# Fitting an antibody to the helices of a metal-sensitive repressor

The target is a metal-sensitive transcriptional repressor from the Bacteroidota/Chlorobiota group, or possibly one domain of it: MIPKDLTKDIKTRLQSIKGQVEGLIKMLDEGKDPEKILLQFKAAQKGLDKAHYLLLDEAYRKALAIKISETVEACPGIVVTKTA

The starting binder is an antibody Fv: VH: EVKLHQSGAELVNPGASVKISCKAPGYSSTFRSAEWVKQRPGHGLEWIGEILIRRRDPNYNEKFKDKATFTADTSSNTAYMQLSSLTSDDSAVYYCAKNTLAYWGQGTTVTVSS VL: DIELTQSPSSMYASLGERVTITCKASQDINNNLNWFQQKPGKSPKTLIYHTKNLDDGVPSRFSGSGSGQDYSLIISSLEFEDMGIYYCLQIFDMDLTFGGGTKLELK

This is the structural model for those sequences.
């Protein structure tokens, strides 16, 4: 269902986030500067949000494609245009 | 192979701005985020940042946050990078890419005249 | 920020030779390292993702290894088409960082 290239990209980002979370645990164990821990924490949150966006974008595109297909079946002659 | 198409070479004066476009082929490619990379002649590669195209949500490398501005036009499936206050250090080839640098544009050469 | 130090910065090698290029990270990056090849006049191309996985269409003479801070790209038997510049890239954090590059030239 999810395109192969998208799956690979999302997995790459999730693997990065996994490493960042492991790094956060290590920083806490070592008593690192809270300001540096917060920066790393924020980076992981932004990374996860971006990975989540990529999946939402695919869901949006699939939903739009279904609606266009239904319209073409009901009204032959409608010009189908690329969606962004 | 899926390729991104970038706007043509630019020769610009110091202090000016330039805007580089990056477009995916309309029928064969999905363009969800754009990534930008700088390469100076004889130097390595530097990651400038990324923009989520539909959300128009940029993330900049700290080194470039005062130099580069990302925008996007979802209706035309096009991402843009504007470089401001150009100096000779900004003379470089600029690439756009997608899918964590898996697919690249052909590059856009920017030359800042002295 | 995560720094990547590539070695060597340039090298000469003969056809058929085994070539090893190294990339050292300033911290543990948990195998989040990719390798790219850039041939003269071309855009960069992915060779290896996640330390050791060959990208589609990459010849089997290329391989990757490493863990923690220390990573290597290996070309088992150099071919003429392998000339160019090789870059490592860390993908551990969202502010991606390239190594300085290794220029590979024929002897």
């Amino acid at each position: 269902m999810i395109p192969k290239d998208l799956t690979k990209d999302i997995k790459t980002r999730l693997q990065s986030i996994k490493g960042q979370v492991e790094g956060l645990i290590k920083m806490l164990d070592e008593g690192k500067d809270p300001e540096k821990i917060l920066l790393q924490f924020k980076a992981a949150q932004k990374g996860l949000d971006k990975a989540h966006y990529l999946l939402l974008d695919e869901a949006y595109r699939k939903a739009l494609a279904i609606k266009i297909s239904e319209t073409v079946e009901a009204c032959p002659g409608i010009v189908v245009t690329k969606t962004a | 192979e899926v390729k991104l198409h970038q706007s043509g070479a630019e020769l610009v004066n110091p202090g000016a701005s330039v805007k580089i476009s990056c477009k995916a082929p309309g029928y064969s490619s999905t363009f969800r985020s754009a990534e930008w990379v700088k390469q100076r002649p004889g130097h390595g590669l530097e990651w400038i940042g990324e923009i989520l195209i539909r959300r128009r949500d940029p993330n900049y490398n700290e080194k470039f946050k005062d130099k580069a501005t990302f925008t996007a036009d979802t209706s035309s499936n096009t991402a843009y990078m504007q470089l401001s206050s150009l100096t000779s250090d900004d003379s470089a080839v600029y690439y756009c890419a997608k899918n964590t640098l898996a697919y690249w544009g052909q590059g856009t050469t920017v030359t800042v005249s002295s | 920020d995560i720094e990547l130090t590539q070695s060597p910065s340039s090298m000469y090698a003969s056809l058929g030779e085994r070539v090893t290029i190294t990339c050292k990270a300033s911290q543990d990056i948990n195998n989040n390292l990719n390798w790219f090849q850039q041939k003269p006049g071309k855009s960069p191309k992915t060779l290896i993702y996640h330390t050791k996985n060959l990208d589609d269409g990459v010849p089997s003479r290329f391989s990757g290894s490493g863990s923690g801070q220390d990573y290597s790209l290996i070309i088992s038997s150099l071919e003429f088409e392998d000339m160019g510049i090789y870059y490592c890239l860390q993908i551990f954090d969202m502010d991606l960082t390239f190594g300085g590059g290794t220029k590979l030239e024929l002897k």

The site is mostly helical. One stretch runs from the charged D5, K8, D9 and R13 through Q15 and S16 to G19, Q20, E22 and G23. Another sets Y53, L54 and Y60 among the charges of D49, K50, D57, E58 and R61.

Target residues carry no prefix, while H: and L: mark the antibody's heavy and light chains, each numbered sequentially. Every variant is made from, and compared with, the working design, meaning the best one so far. All structures and binding effects here are computed, and it would take experiments to confirm them.

## CDR-H3 and the light chain, from D5 to Q20

H:N99A trims a CDR-H3 asparagine that rests against D9. The variant is expected to bind about as well as the starting design. Alanine still touches D9, and H:K98 gains a salt bridge to D5, so the amide seems dispensable in this setting. A tie leaves the working design as it is.

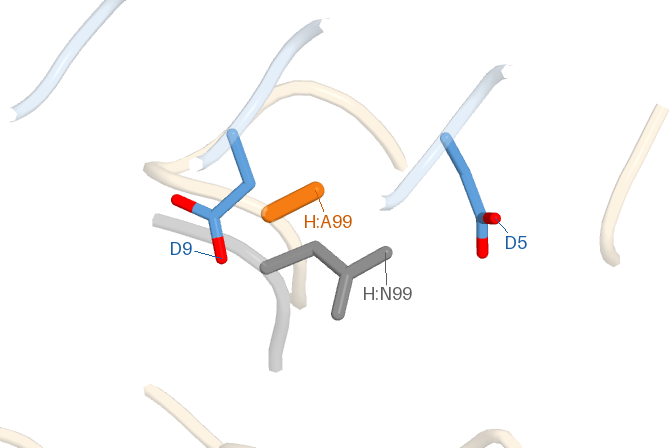
H:N99A beside target D5 and D9, with the old side chain gray, the new one orange and target residues blue. Dashes in these pictures mark polar contacts in a single prediction; some don't hold up in repeat predictions, and the text doesn't count them.

L:Y49F/L:F92I changes a framework tyrosine lying against K8 and a CDR-L3 phenylalanine that covers G19 and Q20, with backbone hydrogen bonds to S16 and Q20. Expected binding is essentially unchanged. L:F49 has no stable contact, and L:I92 keeps only the packing and backbone bond at Q20, which suggests the lost contacts contribute little here.

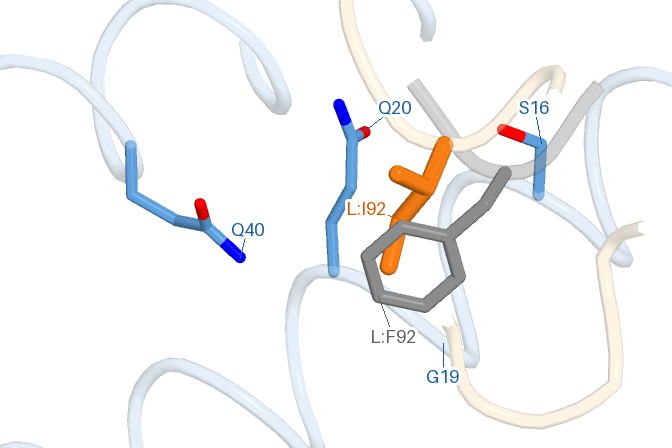
L:F92I with target S16, G19, Q20 and Q40.

## CDR-H2 and CDR-L1, on separate stretches of the site

In CDR-H2, H:R54 forms a salt bridge with D57, leans on Y60 and makes a backbone hydrogen bond to Y53, though it sits near the positive R61. H:R54F/L:N32D replaces it along with a CDR-L1 asparagine that grazes Q15 and S16. The result is expected to be a weaker binder. It cannot be placed reliably on the target, so contacts cannot explain the loss or assign it to either mutation.

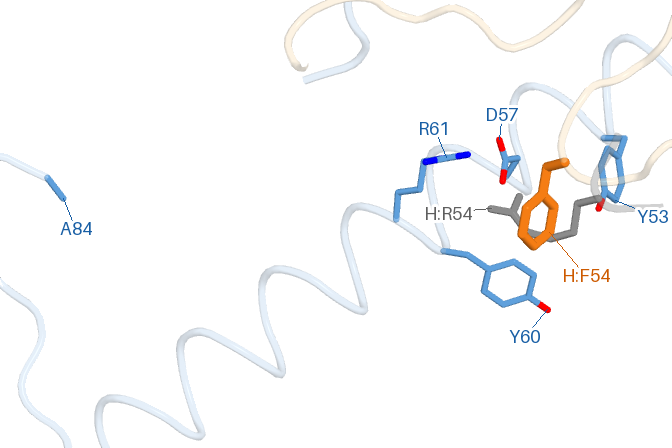
H:R54F with target Y53, D57, Y60 and R61.

L:N30Y puts an aromatic ring where a CDR-L1 asparagine hydrogen-bonds to E22. This variant is expected to be a stronger binder and becomes the working design. The tyrosine lies across G19, E22 and G23. Glycines one turn apart leave a flat, exposed patch on a helix, and covering it with a ring is probably worth more than the old hydrogen bond.

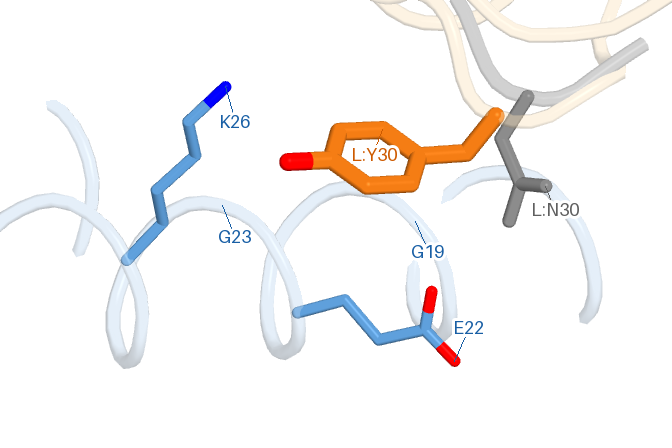
L:N30Y with target G19, E22, G23 and K26.

In this working design, L:N32 touches S16 and hydrogen-bonds to the backbone of Q15 and S16. Making it hydrophobic with L:N32I is expected to give a weaker binder, and the mutation is dropped. Isoleucine still touches S16 but cannot make those bonds, and L:Y49 loses contact with K8. The position seems to need an amide that can pair with the target's backbone.

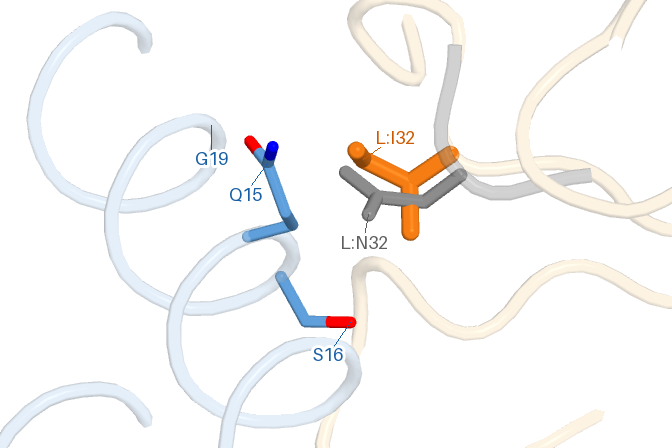
L:N32I with target Q15, S16 and G19.

## The heavy-chain loops around Y53 and D57

H:R54G removes the side chain that pairs with D57 and rests on Y60 near R61. The variant is expected to be neither stronger nor weaker. Glycine makes a backbone hydrogen bond to Y53, and H:L52 now reaches L54. These contacts, plus relief from repulsion by R61, may offset the missing salt bridge.

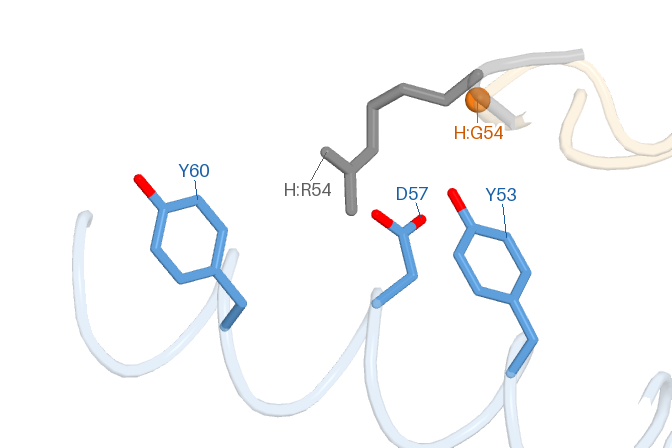
H:R54G with target Y53, D57 and Y60.

H:R32, in CDR-H1, touches L6 and L54 and forms salt bridges with D57 and E58, also close to R61. H:R32H/H:D57E changes it together with a CDR-H2 aspartate that has no lasting contact. Predicted binding stays level. Histidine packs against L6, D57 and E58, hydrogen-bonds to both acids and adds a backbone bond to Y53, while H:E57 approaches the like-charged D49. Hydrogen bonds and packing can apparently stand in for the arginine's salt bridges.

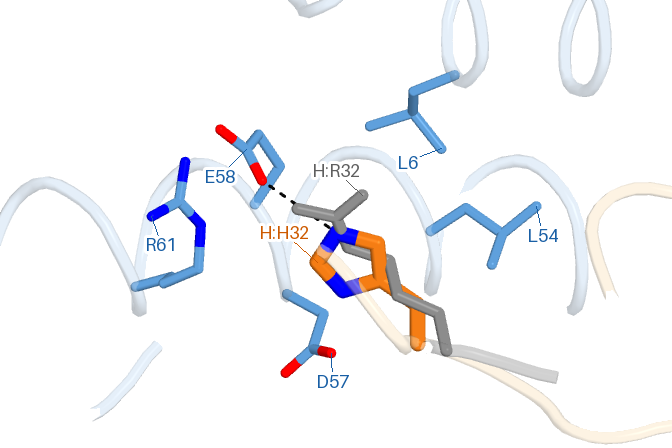
H:R32H with target L6, L54, D57, E58 and R61.

## Contacts at D49, the glycine patch and D9

H:R55A/L:Y30S shortens two side chains: an arginine that pairs with D49 and lies against Y53, and the tyrosine over G19, E22 and G23. A weaker binder is expected, so both residues stay. Alanine retains the packing and a backbone bond at Y53 but loses the salt bridge, and serine hardly reaches the glycine patch. Losing the ring is a plausible cause given L:N30Y, though either mutation could contribute.

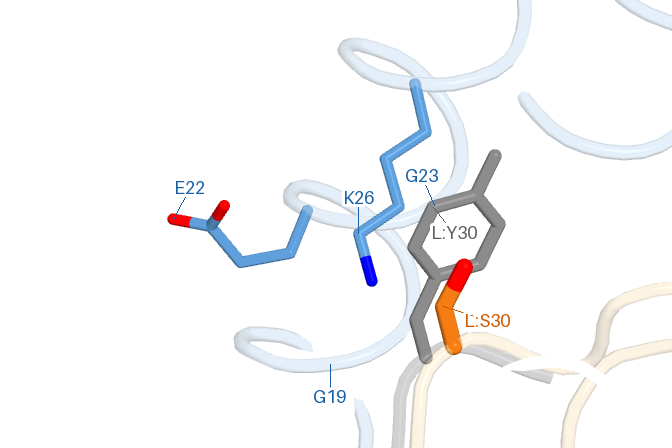
L:Y30S with target G19, E22, G23 and K26, the old binder overlaid on the new pose.

H:T100 hydrogen-bonds to D9 and sits against T12. The H:T100A variant is expected to be a weaker binder and is set aside. Alanine only brushes D9, T12 and R13, and L:Y49 slips off K8. New packing by H:N59 on K50 and L:I91 on S16 apparently cannot replace what threonine's hydroxyl and methyl groups supply.

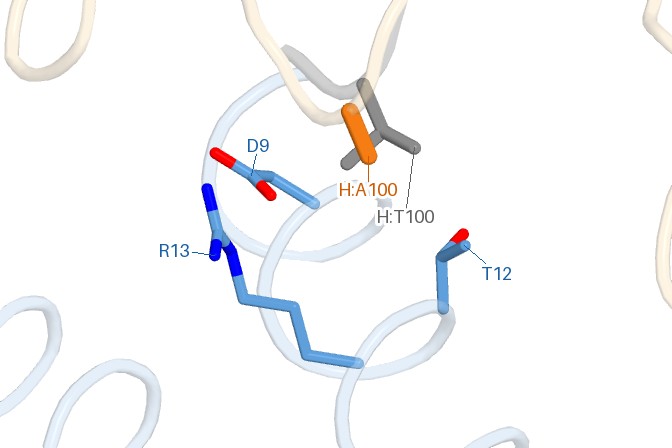
H:T100A with target D9, T12 and R13.

## The edges of the site

H:R54S/L:D93N replaces the arginine at D57 and Y60, along with a CDR-L3 aspartate that skims Q20. Binding is expected to be much the same. Neither new residue makes more than glancing contact. Elsewhere, H:N59 meets K50, L:Y30 trades G19 and E22 for K26, and L:N32 loses its bond to S16. As with glycine, the arginine's net contribution looks small.

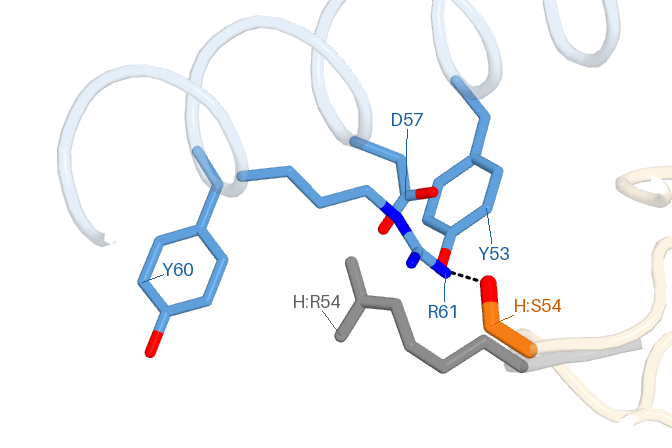
H:R54S with target Y53, D57, Y60 and R61.

H:S29D adds a negative charge at a CDR-H1 position with no consistent target contact. This is expected to be an equally good binder. The aspartate only grazes A84 at the target's end, probably too peripheral a contact to matter.

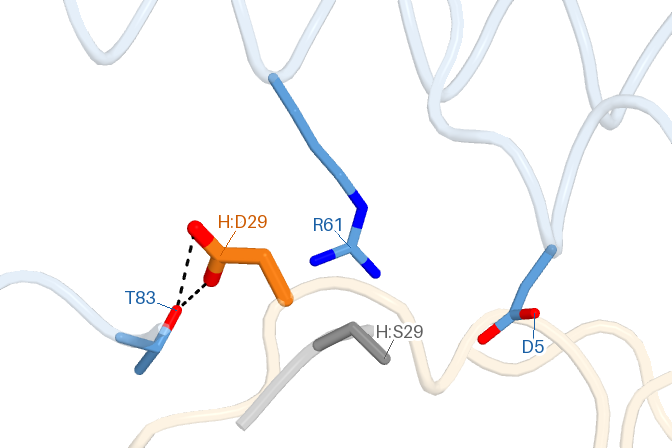
H:S29D with target D5, R61 and T83.

## CDR-L3 at Q20, with contacts near K8 and E58

L:D55E/L:F92Y lengthens the CDR-L2 acid paired with K8 and adds a hydroxyl to the ring on G19 and Q20. No real change in binding is expected, so the working design still carries only L:N30Y. Glutamate keeps the salt bridge, while tyrosine keeps the ring's contacts and adds a hydrogen bond to Q40. That extra bond brings no evident benefit in this pairing.

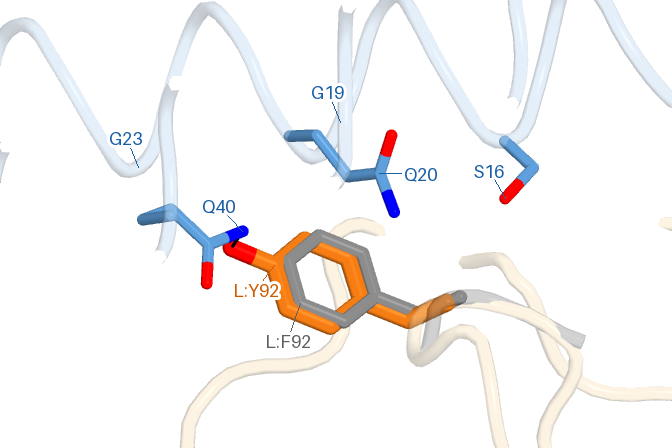
L:F92Y with target S16, G19, Q20, G23 and Q40.

H:R32Y/L:F92Y combines the same light-chain mutation with replacement of the arginine that touches L6 and L54 and bridges to D57 and E58. The pair is expected to make a stronger binder, and both mutations are carried forward.

H:Y32 packs against L6, L54, D57, E58 and R61 and hydrogen-bonds to E58. L:Y92 again bonds to Q40, and H:N59 gains a bond to K46. A neutral ring may suit the mixed charges around E58, covering them without repelling R61. The previous tie points toward H:R32Y, but neither mutation is tested alone.

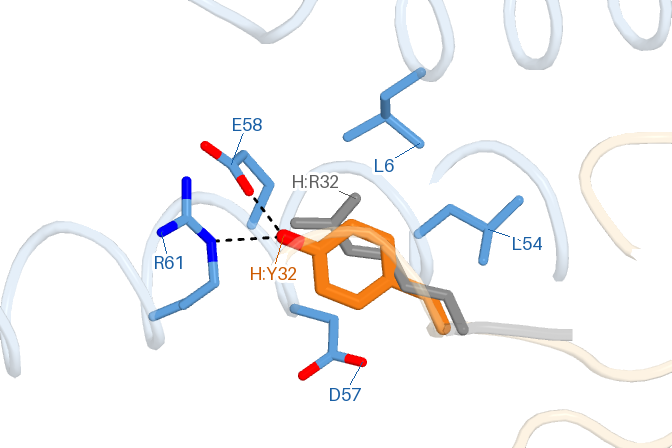
H:R32Y with target L6, L54, D57, E58 and R61.

H:N99T/L:Y92F changes an asparagine that now bonds to D5 and touches D9, and removes the hydroxyl that reaches Q40. This variant is expected to be a far weaker binder and is discarded. Threonine rests against K8 and D9, and phenylalanine against Q20 and Q40, but the bonds to D5 and Q40 disappear, as does the one from H:N59 to K46. Losing them together may be costly. Still, earlier changes at both positions are tolerated, so the contacts do not fully explain the size of the drop.

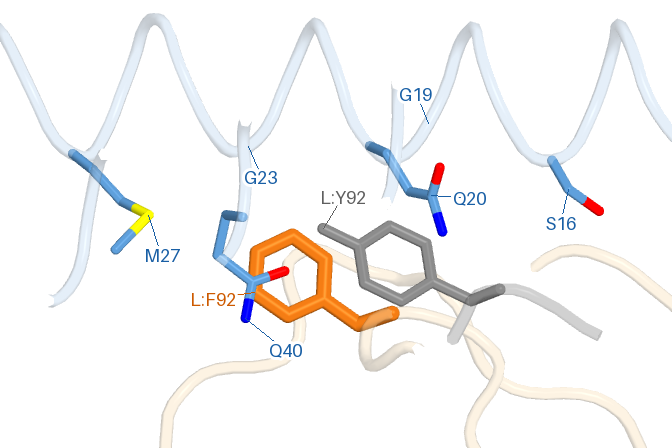
L:Y92F with target G19, Q20, M27 and Q40.

H:A102F/L:I91L enlarges a CDR-H3 alanine with no regular contact and reshapes a CDR-L3 residue that has a backbone hydrogen bond to S16. The expectation is a stronger binder, which becomes the working design. H:F102 packs against K8 as L:Y49 lets go, and L:L91 keeps the S16 bond. The hydrogen bond to D9 passes from H:T100 to H:N99, and these residues gain packing on R13 and D5 respectively. A ring along lysine's hydrocarbon stem may seat the loop better, although the two mutations cannot be separated.

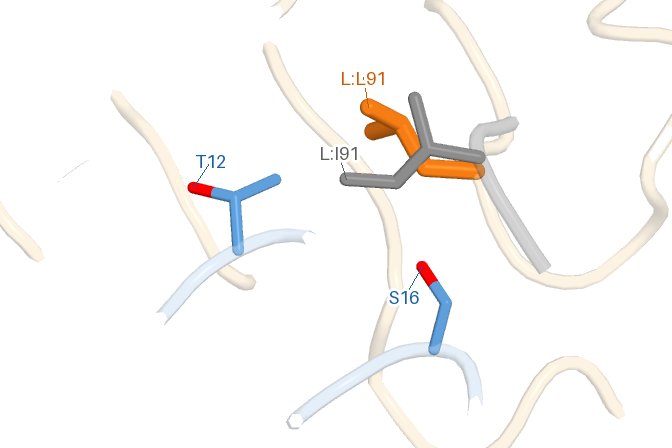
L:I91L with target T12 and S16.

## The heavy-chain rim at P3 and D49

H:T30I/H:R55K alters a threonine touching P3 and the arginine that pairs with D49 beside Y53. Expected binding is about the same, and the working design stands. Isoleucine contacts R61 instead, and H:Y32 loses a hydrogen bond to that residue. Lysine holds on to Y53 without the salt bridge, suggesting that pairing with D49 is not essential.

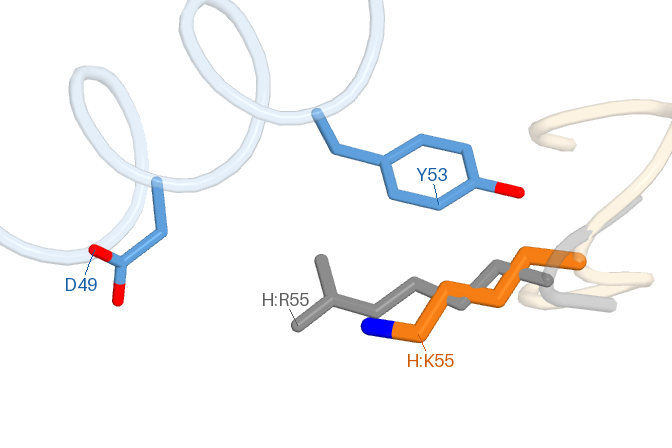
H:R55K with target D49 and Y53.

## The whole interface

The best design carries H:R32Y/H:A102F/L:N30Y/L:I91L/L:F92Y. It is expected to be a far stronger binder than the start, with moderate confidence in its modelled interface.

Its sequence is: VH: EVKLHQSGAELVNPGASVKISCKAPGYSSTFYSAEWVKQRPGHGLEWIGEILIRRRDPNYNEKFKDKATFTADTSSNTAYMQLSSLTSDDSAVYYCAKNTLFYWGQGTTVTVSS VL: DIELTQSPSSMYASLGERVTITCKASQDIYNNLNWFQQKPGKSPKTLIYHTKNLDDGVPSRFSGSGSGQDYSLIISSLEFEDMGIYYCLQLYDMDLTFGGGTKLELK

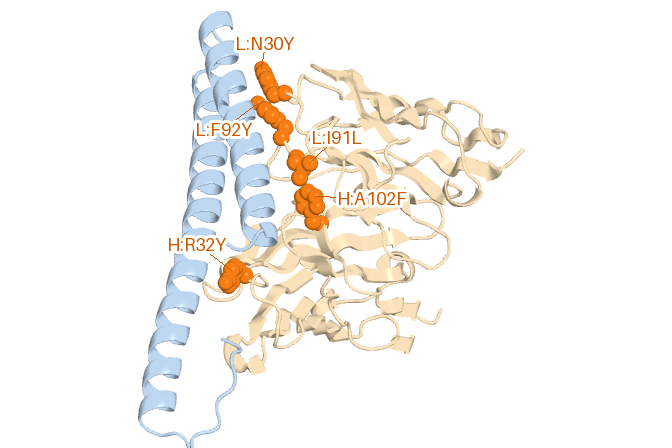
The final complex, with the target pale blue, the binder pale orange and side chains that differ from the start as orange spheres.

The predictions favor aromatic rings spread across this site. The clearest case is L:Y30 over the G19 and G23 patch. Support for the others comes from paired mutations: H:Y32 among L6, E58 and R61, L:Y92 on Q20 with its hydroxyl at Q40, and H:F102 against K8, accompanied by L:L91.

Between the rings, they favor small polar side chains, notably L:N32 at the backbone of Q15 and S16, and H:T100 beside T12 and R13. Acids meet the target's positive charges, H:E50 at R13 and K50 and L:D55 at K8, though no variant tests removing them. H:R54 can shrink at little predicted cost.

The predictions argue against a hydrophobic replacement for L:N32 or alanine in place of H:T100. They also disfavor the pairs H:R54F/L:N32D, H:R55A/L:Y30S and, above all, H:N99T/L:Y92F.